Target, the thioredoxin-like protein YusE from Sporolactobacillaceae: MKDLSVEAYETMSEDGVVGLFFKTPFCGTCQLAEQLLNLTFQALDGKGTPTYMCRAGEWEEYLSEWRIESVPCLIFVKDGQVLEKLYAFESVTKLYQLYQHYQ

Starting binder, a nanobody: QVQLQESGGGLVQAGGSLRLSCAASGRGPIVAEFGWYRQAPGKERELVATIYLNGITEYADSVRGRFTIARDNAKNTVYLQMNSLNPEDTAVYYCNAWASTPDDPNHHLYWGQGTQVTVSS

Structure prediction before any mutation:
Amino acid sequence: MKDLSVEAYETMSEDGVVGLFFKTPFCGTCQLAEQLLNLTFQALDGKGTPTYMCRAGEWEEYLSEWRIESVPCLIFVKDGQVLEKLYAFESVTKLYQLYQHYQ
Amino acid sequence: QVQLQESGGGLVQAGGSLRLSCAASGRGPIVAEFGWYRQAPGKERELVATIYLNGITEYADSVRGRFTIARDNAKNTVYLQMNSLNPEDTAVYYCNAWASTPDDPNHHLYWGQGTQVTVSS
């Protein structure tokens, strides 16, 4: 999962749905969520919505606008609009189904 | 819940110094990172400095070399030493914190109420 800066997001030419995964350093639940996402991406075999890792402290203005109050958090965004917001990283199976929905 | 309380703002002449403090209180908070932000009238709020639990710091270019962020983990308090102040540093200064508690291992974002810093020429 590739790091994404705010500047790179704002200049991104992607016209589809993108995944943004928000985390902080020193966050054990963020590390567990990231591990589940990486397993999910392996199961998707490159066919899932592109998903980026975002350092929450860098994204403060967007977190406020999108009302993201805790990490870990995964959102699906198209054209600056949040389509899905997930705080609970329950299983690879549920994450896989979520990614299939946004293919 | 975690609450943040800023102090130390005020009026100072250009070239002067101020030290801001922000204390995190609540039931056993562990603050993974503190940040100082500022907002001048008519401008967007901007990041000034960040300090992580391991002591690593990051600064905005506009304050590098003049401002120092530090934290006291025993007091759950962050400080911002502001030296060589100029009128462009005039703003409301906010602290924030990403923190967990014993009952919630996720990190939540908390904001202080802000403290005014005014630098006169």

The site on YusE combines two loop segments, T24 to C27 and E69 to P72, with the helix residues T29, A56, G57, E60, E61 and L63. The nanobody meets it with its binding loops (CDRs), chiefly CDR3 and CDR2, and with part of its framework. Residues are numbered sequentially along each chain, not by an antibody scheme.

All structures and binding outcomes here are computed predictions, and none comes from an experiment. Each design adds one mutation to the baseline, the best design so far, which at first is the starting nanobody.

What does W98S do in the binder's CDR3?

Prediction: The design is much less likely to bind, by the model. W98 lies against target T24, A56, L63, S70 and V71, and with serine the model finds no reliable placement for the binder. A small hydroxyl side chain probably cannot cover the surface that the broad indole ring spans.

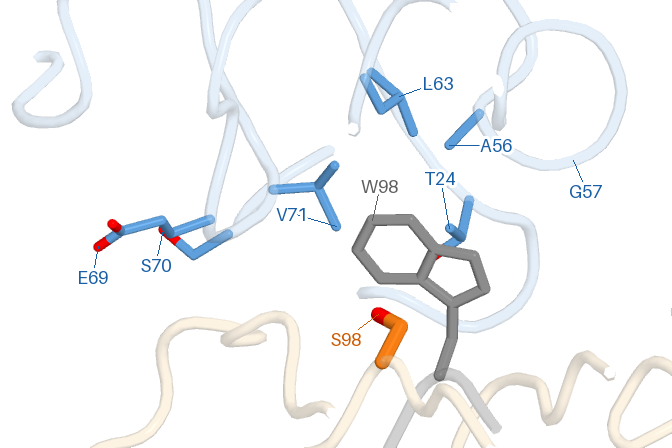
W98S near target T24, A56, L63, S70 and V71, with the old side chain gray, the new one orange and target residues blue. Only one of the repeated predictions is pictured each time, with dashes for its possible hydrogen bonds; the text counts only contacts that most of the models share.

How does N54W, in CDR2, fare?

Prediction: The model rates binding as less likely. Binder N54 rests on target F26. Tryptophan could in principle stack on that ring, but the modelled complex is too uncertain to show any such contact.

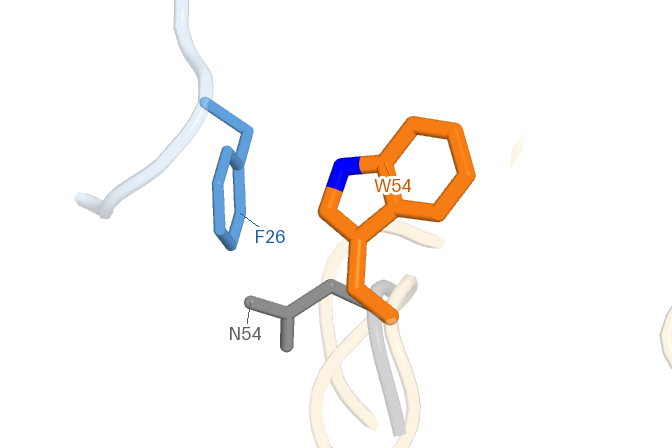
N54W beside target F26.

What about L109Y in CDR3?

Prediction: Binding becomes far less likely in the model. Binder L109 only grazes target E69, and the tyrosine design has no dependable bound structure. So slight a contact does not explain the drop, though the larger ring may be hard to accommodate.

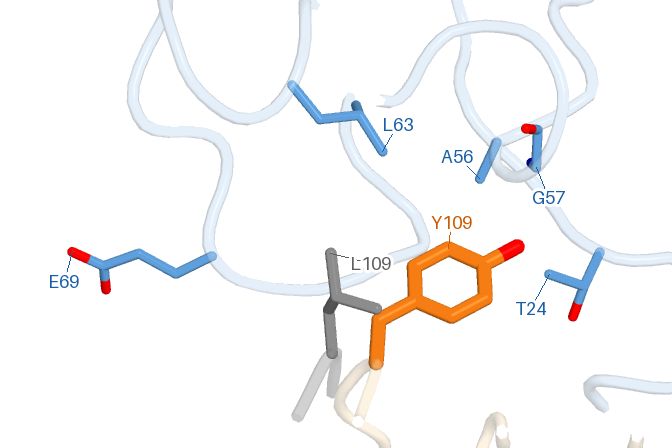
L109Y with target T24, A56, G57, L63 and E69.

What follows from Y52S in CDR2?

Prediction: This design is less likely to bind, according to the model. Binder Y52 sits against target P25 and hydrogen bonds to target R55, whereas serine merely brushes target F26. Framework Y37 also loses its contact with target E60. Serine seems too short to reach the tyrosine's partners.

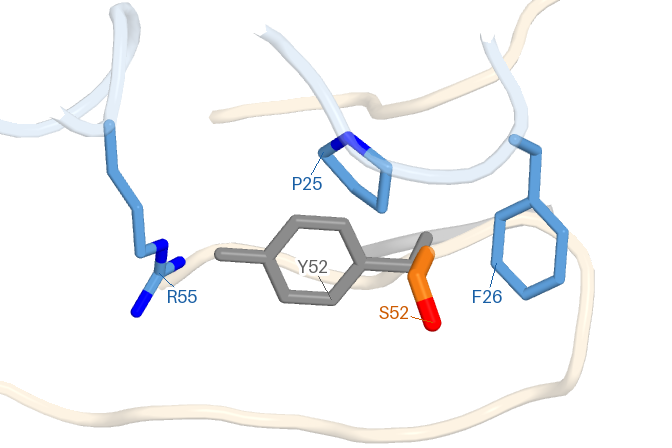
Y52S near target P25, F26 and R55.

And Y52R at the same position?

Prediction: The model finds it more likely to bind, and Y52R enters the baseline. Arginine keeps the contact with target P25, although it gives up the hydrogen bond and puts a positive charge near target R55. Meanwhile, binder E33 gains a salt bridge to that same R55. The retained packing and the new charge pair may outweigh the repulsion.

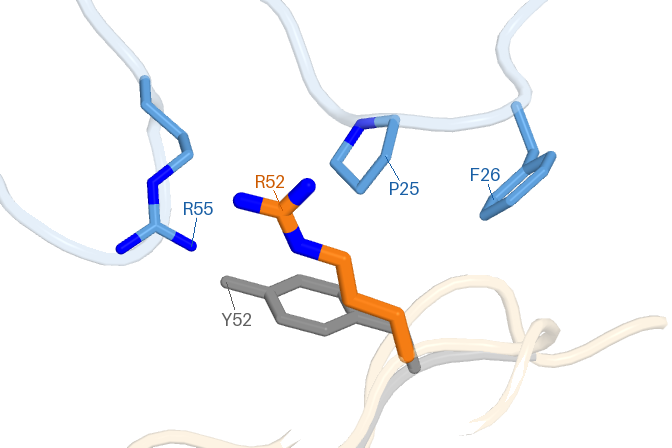
Y52R near target P25, F26 and R55.

What is the effect of A32F in CDR1?

Prediction: The modelled chance of binding falls. Alanine makes only glancing contact with target P25 and F26. In the mutant, both F32 and binder R52 press on target F26, but binder L53 loses its contact with that residue and binder H107 loses its hydrogen bond to the F26 backbone. The added ring may displace more useful interactions than it supplies.

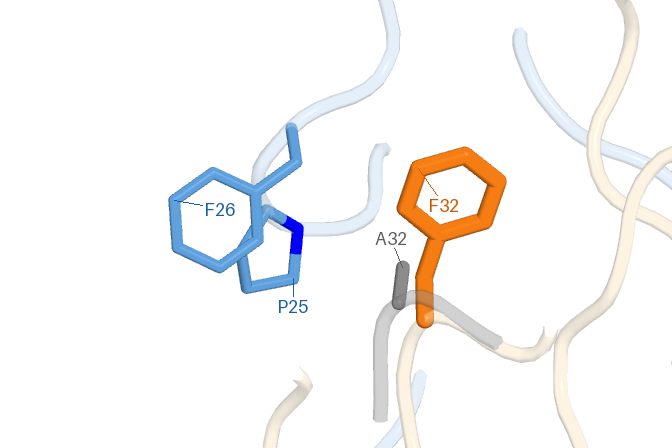
A32F next to target P25 and F26.

How does N54M in CDR2 compare with the baseline?

Prediction: It is far less likely to bind, by the model. Asparagine contacts target F26, while the methionine design cannot be placed on the target with confidence. A hydrophobic side chain is apparently not enough here, even next to an aromatic ring.

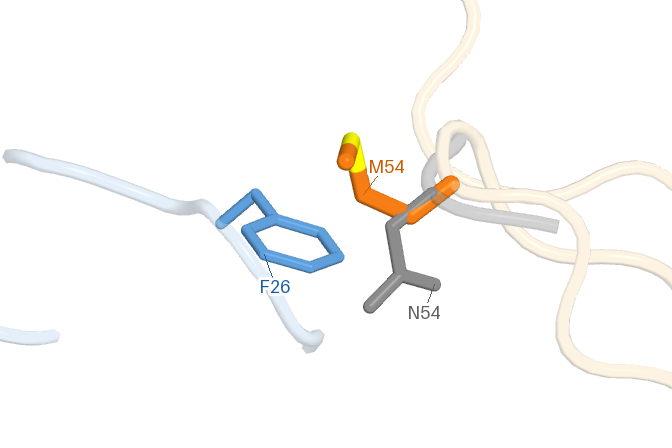
N54M beside target F26.

What happens with W98H in CDR3?

Prediction: The model makes binding much less likely. In the baseline, W98 covers target T24, A56, L63 and V71, and with histidine the binding arrangement is uncertain. Histidine is aromatic but smaller and more polar. Together with the serine result, this suggests that the patch needs a large, mostly nonpolar ring.

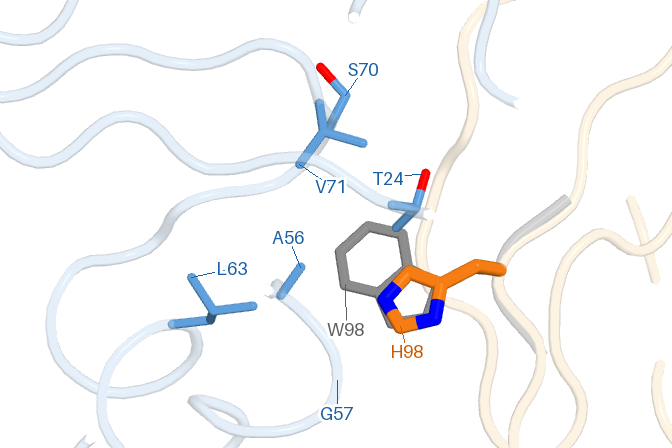
W98H, overlaid on the baseline's pose, with target T24, A56, L63 and V71.

Where does N106G, also in CDR3, leave the design?

Prediction: It ends up far less likely to bind in the model. Binder N106 hydrogen bonds to target T29, and no trustworthy complex emerges with glycine. Removing the side chain takes away its bonding groups and may also loosen the loop.

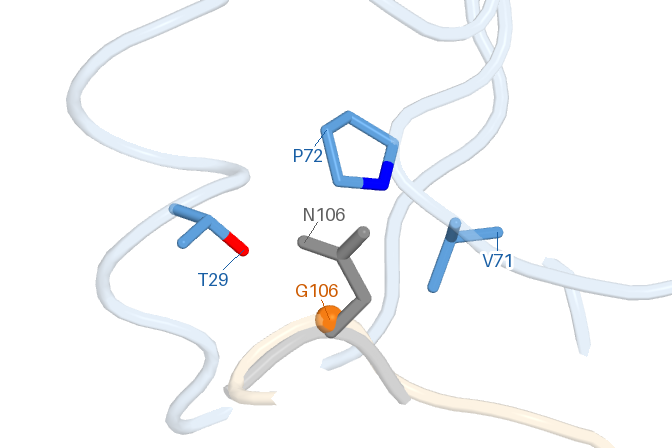
N106G with target T29, V71 and P72.

What does H107L do one position along?

Prediction: The likelihood of binding drops sharply, by the model. Binder H107 hydrogen bonds to target T24 and the F26 backbone, nestles against C27 and V71, and pairs backbone to backbone with V71. The leucine design has no well-defined placement. Leucine offers nonpolar bulk but no side-chain hydrogen bonds, a plausible cause of the loss.

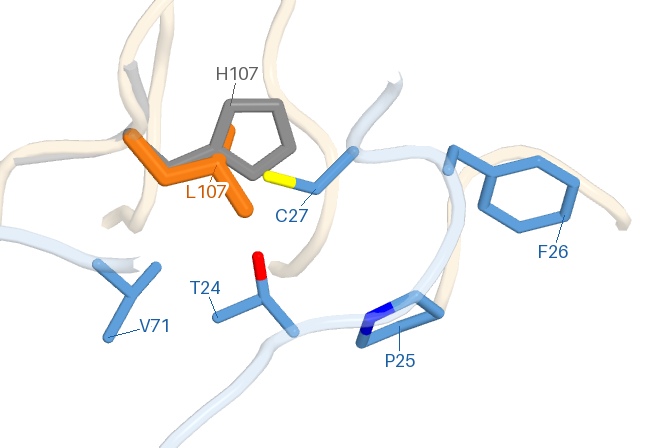
H107L, overlaid on the baseline's pose, with target T24, F26, C27 and V71.

And H107R?

Prediction: This design is also much less likely to bind, as modelled. Its position on the target is unresolved, so nothing shows that histidine's contacts with target T24, F26, C27 and V71 survive. Arginine can donate hydrogen bonds, but its length and charge probably fit poorly where the compact ring sits.

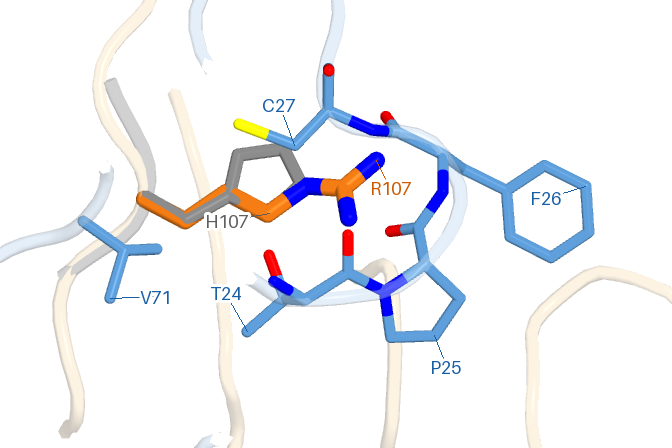
H107R, overlaid on the baseline's pose, with target T24, F26, C27 and V71.

What comes of E33R in CDR1?

Prediction: Binding is more likely, by the model, so E33R joins Y52R in the baseline. Glutamate forms a salt bridge with target R55, whereas arginine lies against target G57 and forms one with target E60. That glutamate also gains hydrogen bonds from binder N96 and W98 and a contact with binder L109.

In exchange, binder E58 loses its salt bridge to target R55, and binder W111 no longer rests on E60. The polar network around target E60 appears to be worth more than the charge pairs it replaces.

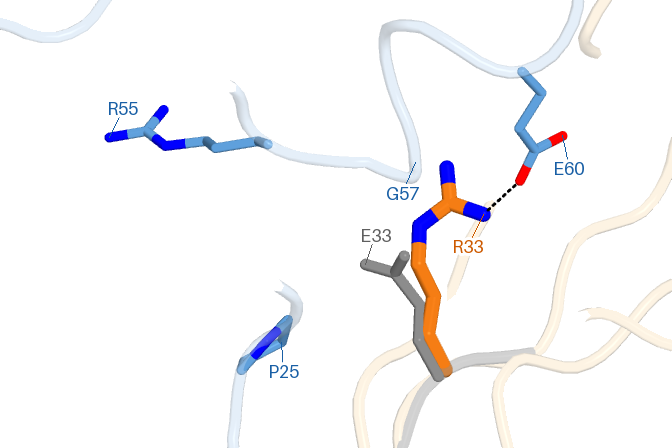
E33R among target P25, R55, G57 and E60.

How does the design respond to L53P in CDR2?

Prediction: It becomes less likely to bind in the model. Leucine and proline both lie against target F26, so the contacts do not account for the difference. Proline's restricted backbone may suit the loop less well.

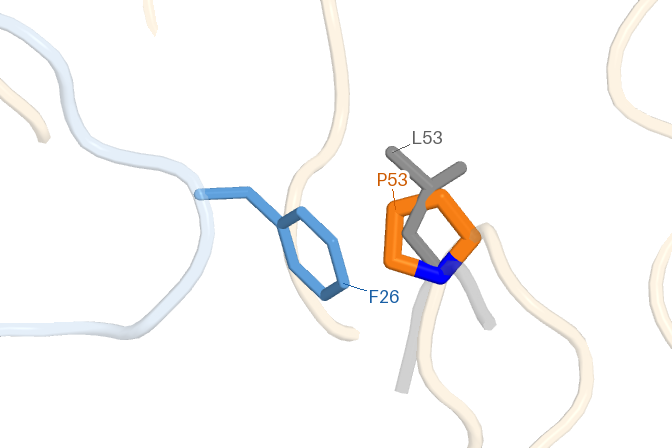
L53P beside target F26.

What about N54Y, next door?

Prediction: The model judges it far less likely to bind. Tyrosine touches target F26, as asparagine does, and no lost contact explains the result. As with tryptophan and methionine, extra bulk brings no benefit.

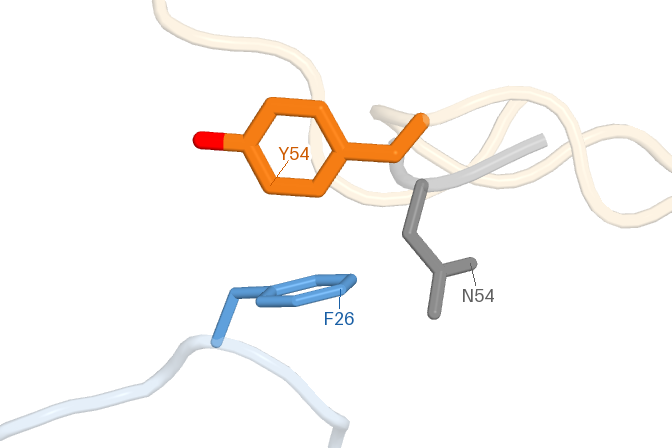
N54Y beside target F26.

What if the mutation is N54S?

Prediction: Binding is again much less likely, by the model. Serine keeps asparagine's contact with target F26, leaving the cause unclear. Because a smaller side chain also fares badly, crowding alone cannot explain this position.

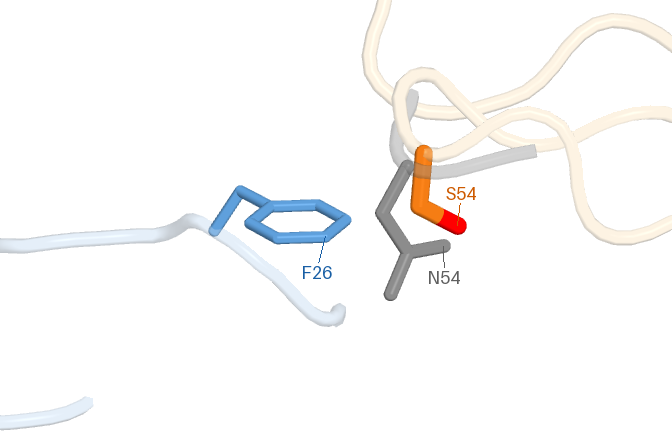
N54S beside target F26.

And if it is N54D?

Prediction: By the model, the design is more likely to bind, and N54D is carried forward with Y52R and E33R. Aspartate rests on target F26 as asparagine does, so the contacts offer no explanation. Of the replacements tried here, it alone closely matches asparagine's shape. That shape may preserve the loop's conformation, while the negative charge may complement nearby binder R52.

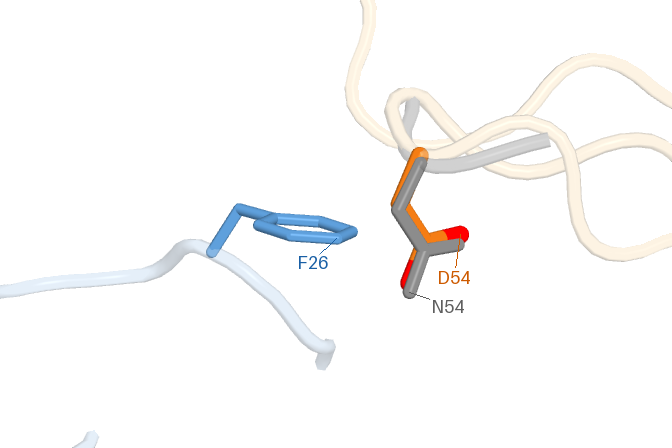
N54D beside target F26.

What does L109M change in CDR3?

Prediction: It lowers the modelled likelihood of binding. Methionine keeps leucine's contact with target E60, and new contacts form between binder Y37 and target E60 and between binder H107 and target F26. However, binder N96 loses its hydrogen bond to E60, which may matter more than the added packing.

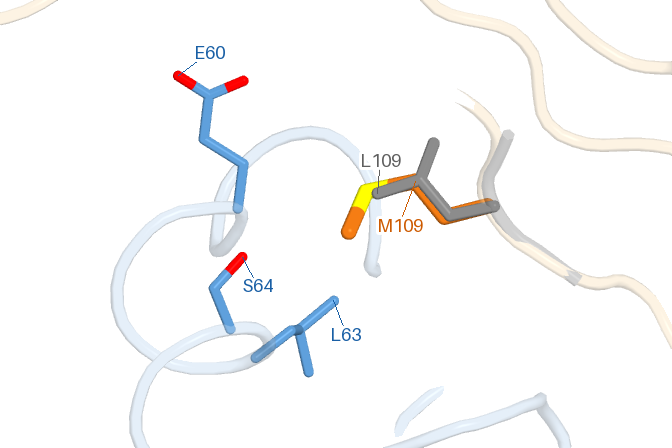
L109M with target E60, L63 and S64.

How does N106L in CDR3 turn out?

Prediction: The model considers this design less likely to bind. Asparagine's hydrogen bond to target T29 gives way to a leucine contact with target S70. Neither glycine nor leucine can hydrogen bond through a side chain, and both do worse, which suggests that the bond is useful.

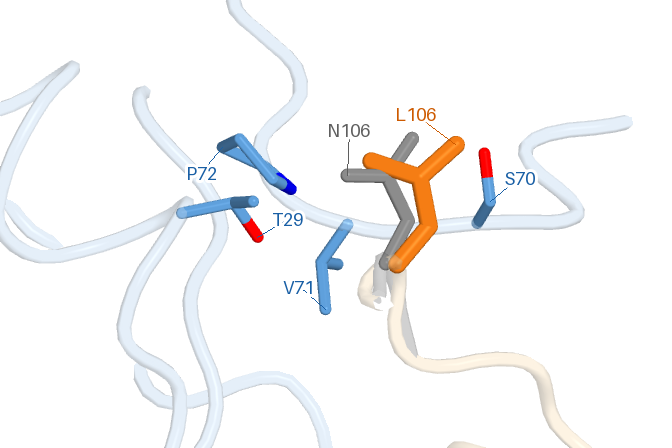
N106L with target T29, S70, V71 and P72.

What is the result of H107I in the same loop?

Prediction: Binding is far less likely, according to the model. Isoleucine retains the packing against target C27 and V71 and the backbone pairing with V71, and binder W98 gains packing against target E60. The hydrogen bonds to target T24 and the F26 backbone are gone, however, which points to them as a central part of histidine's contribution.

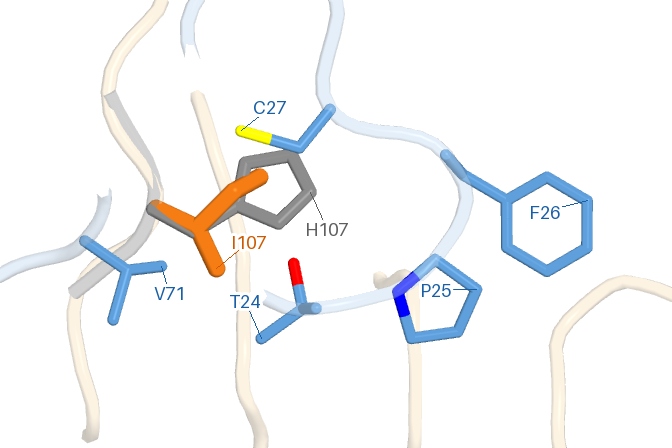
H107I with target T24, F26, C27 and V71.

Which design comes out best overall?

Prediction: The nanobody carrying E33R, Y52R and N54D does. By the model, it is much more likely to bind than the starting design, and its interface is predicted with confidence.

Its sequence: QVQLQESGGGLVQAGGSLRLSCAASGRGPIVARFGWYRQAPGKERELVATIRLDGITEYADSVRGRFTIARDNAKNTVYLQMNSLNPEDTAVYYCNAWASTPDDPNHHLYWGQGTQVTVSS

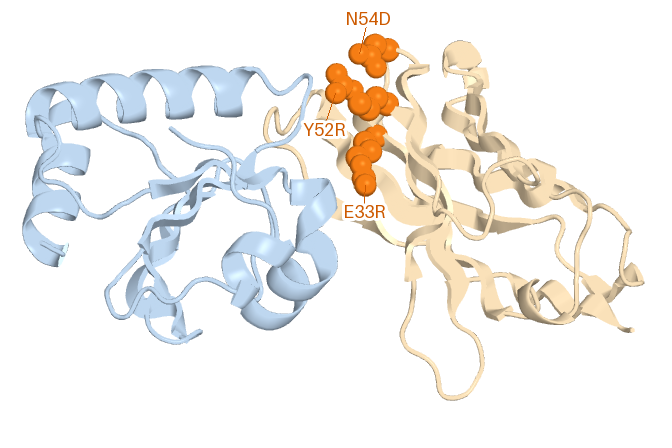
The whole final complex, with the target pale blue, the binder pale orange and the side chains changed by E33R, Y52R and N54D as orange spheres.

What does this target want from a binder?

In CDR3, the predictions favor a large aromatic side chain, W98, across target T24, A56, L63 and V71, and a compact hydrogen-bonding ring, H107, reaching target T24 and the F26 backbone. They also favor asparagine at 106 for its bond to target T29, and leucine at 109 over tyrosine or methionine.

Around target E60, they favor a positive partner, binder R33, with hydrogen bonds from binder Y37, N96 and W98. At target P25 and F26, the preferred arrangement is a long arginine at binder position 52 touching both, with a small alanine at 32, leucine at 53 and aspartate at 54 gathered around F26.

The predictions argue against shrinking binder residues 52 or 98, replacing H107 with an aliphatic side chain or arginine, and putting proline at 53 or glycine at 106. They also disfavor bulk at 32 or 54, and serine at 54. At 32, 106 and 109, mutations that gain packing while costing the interface a hydrogen bond all make predicted binding less likely.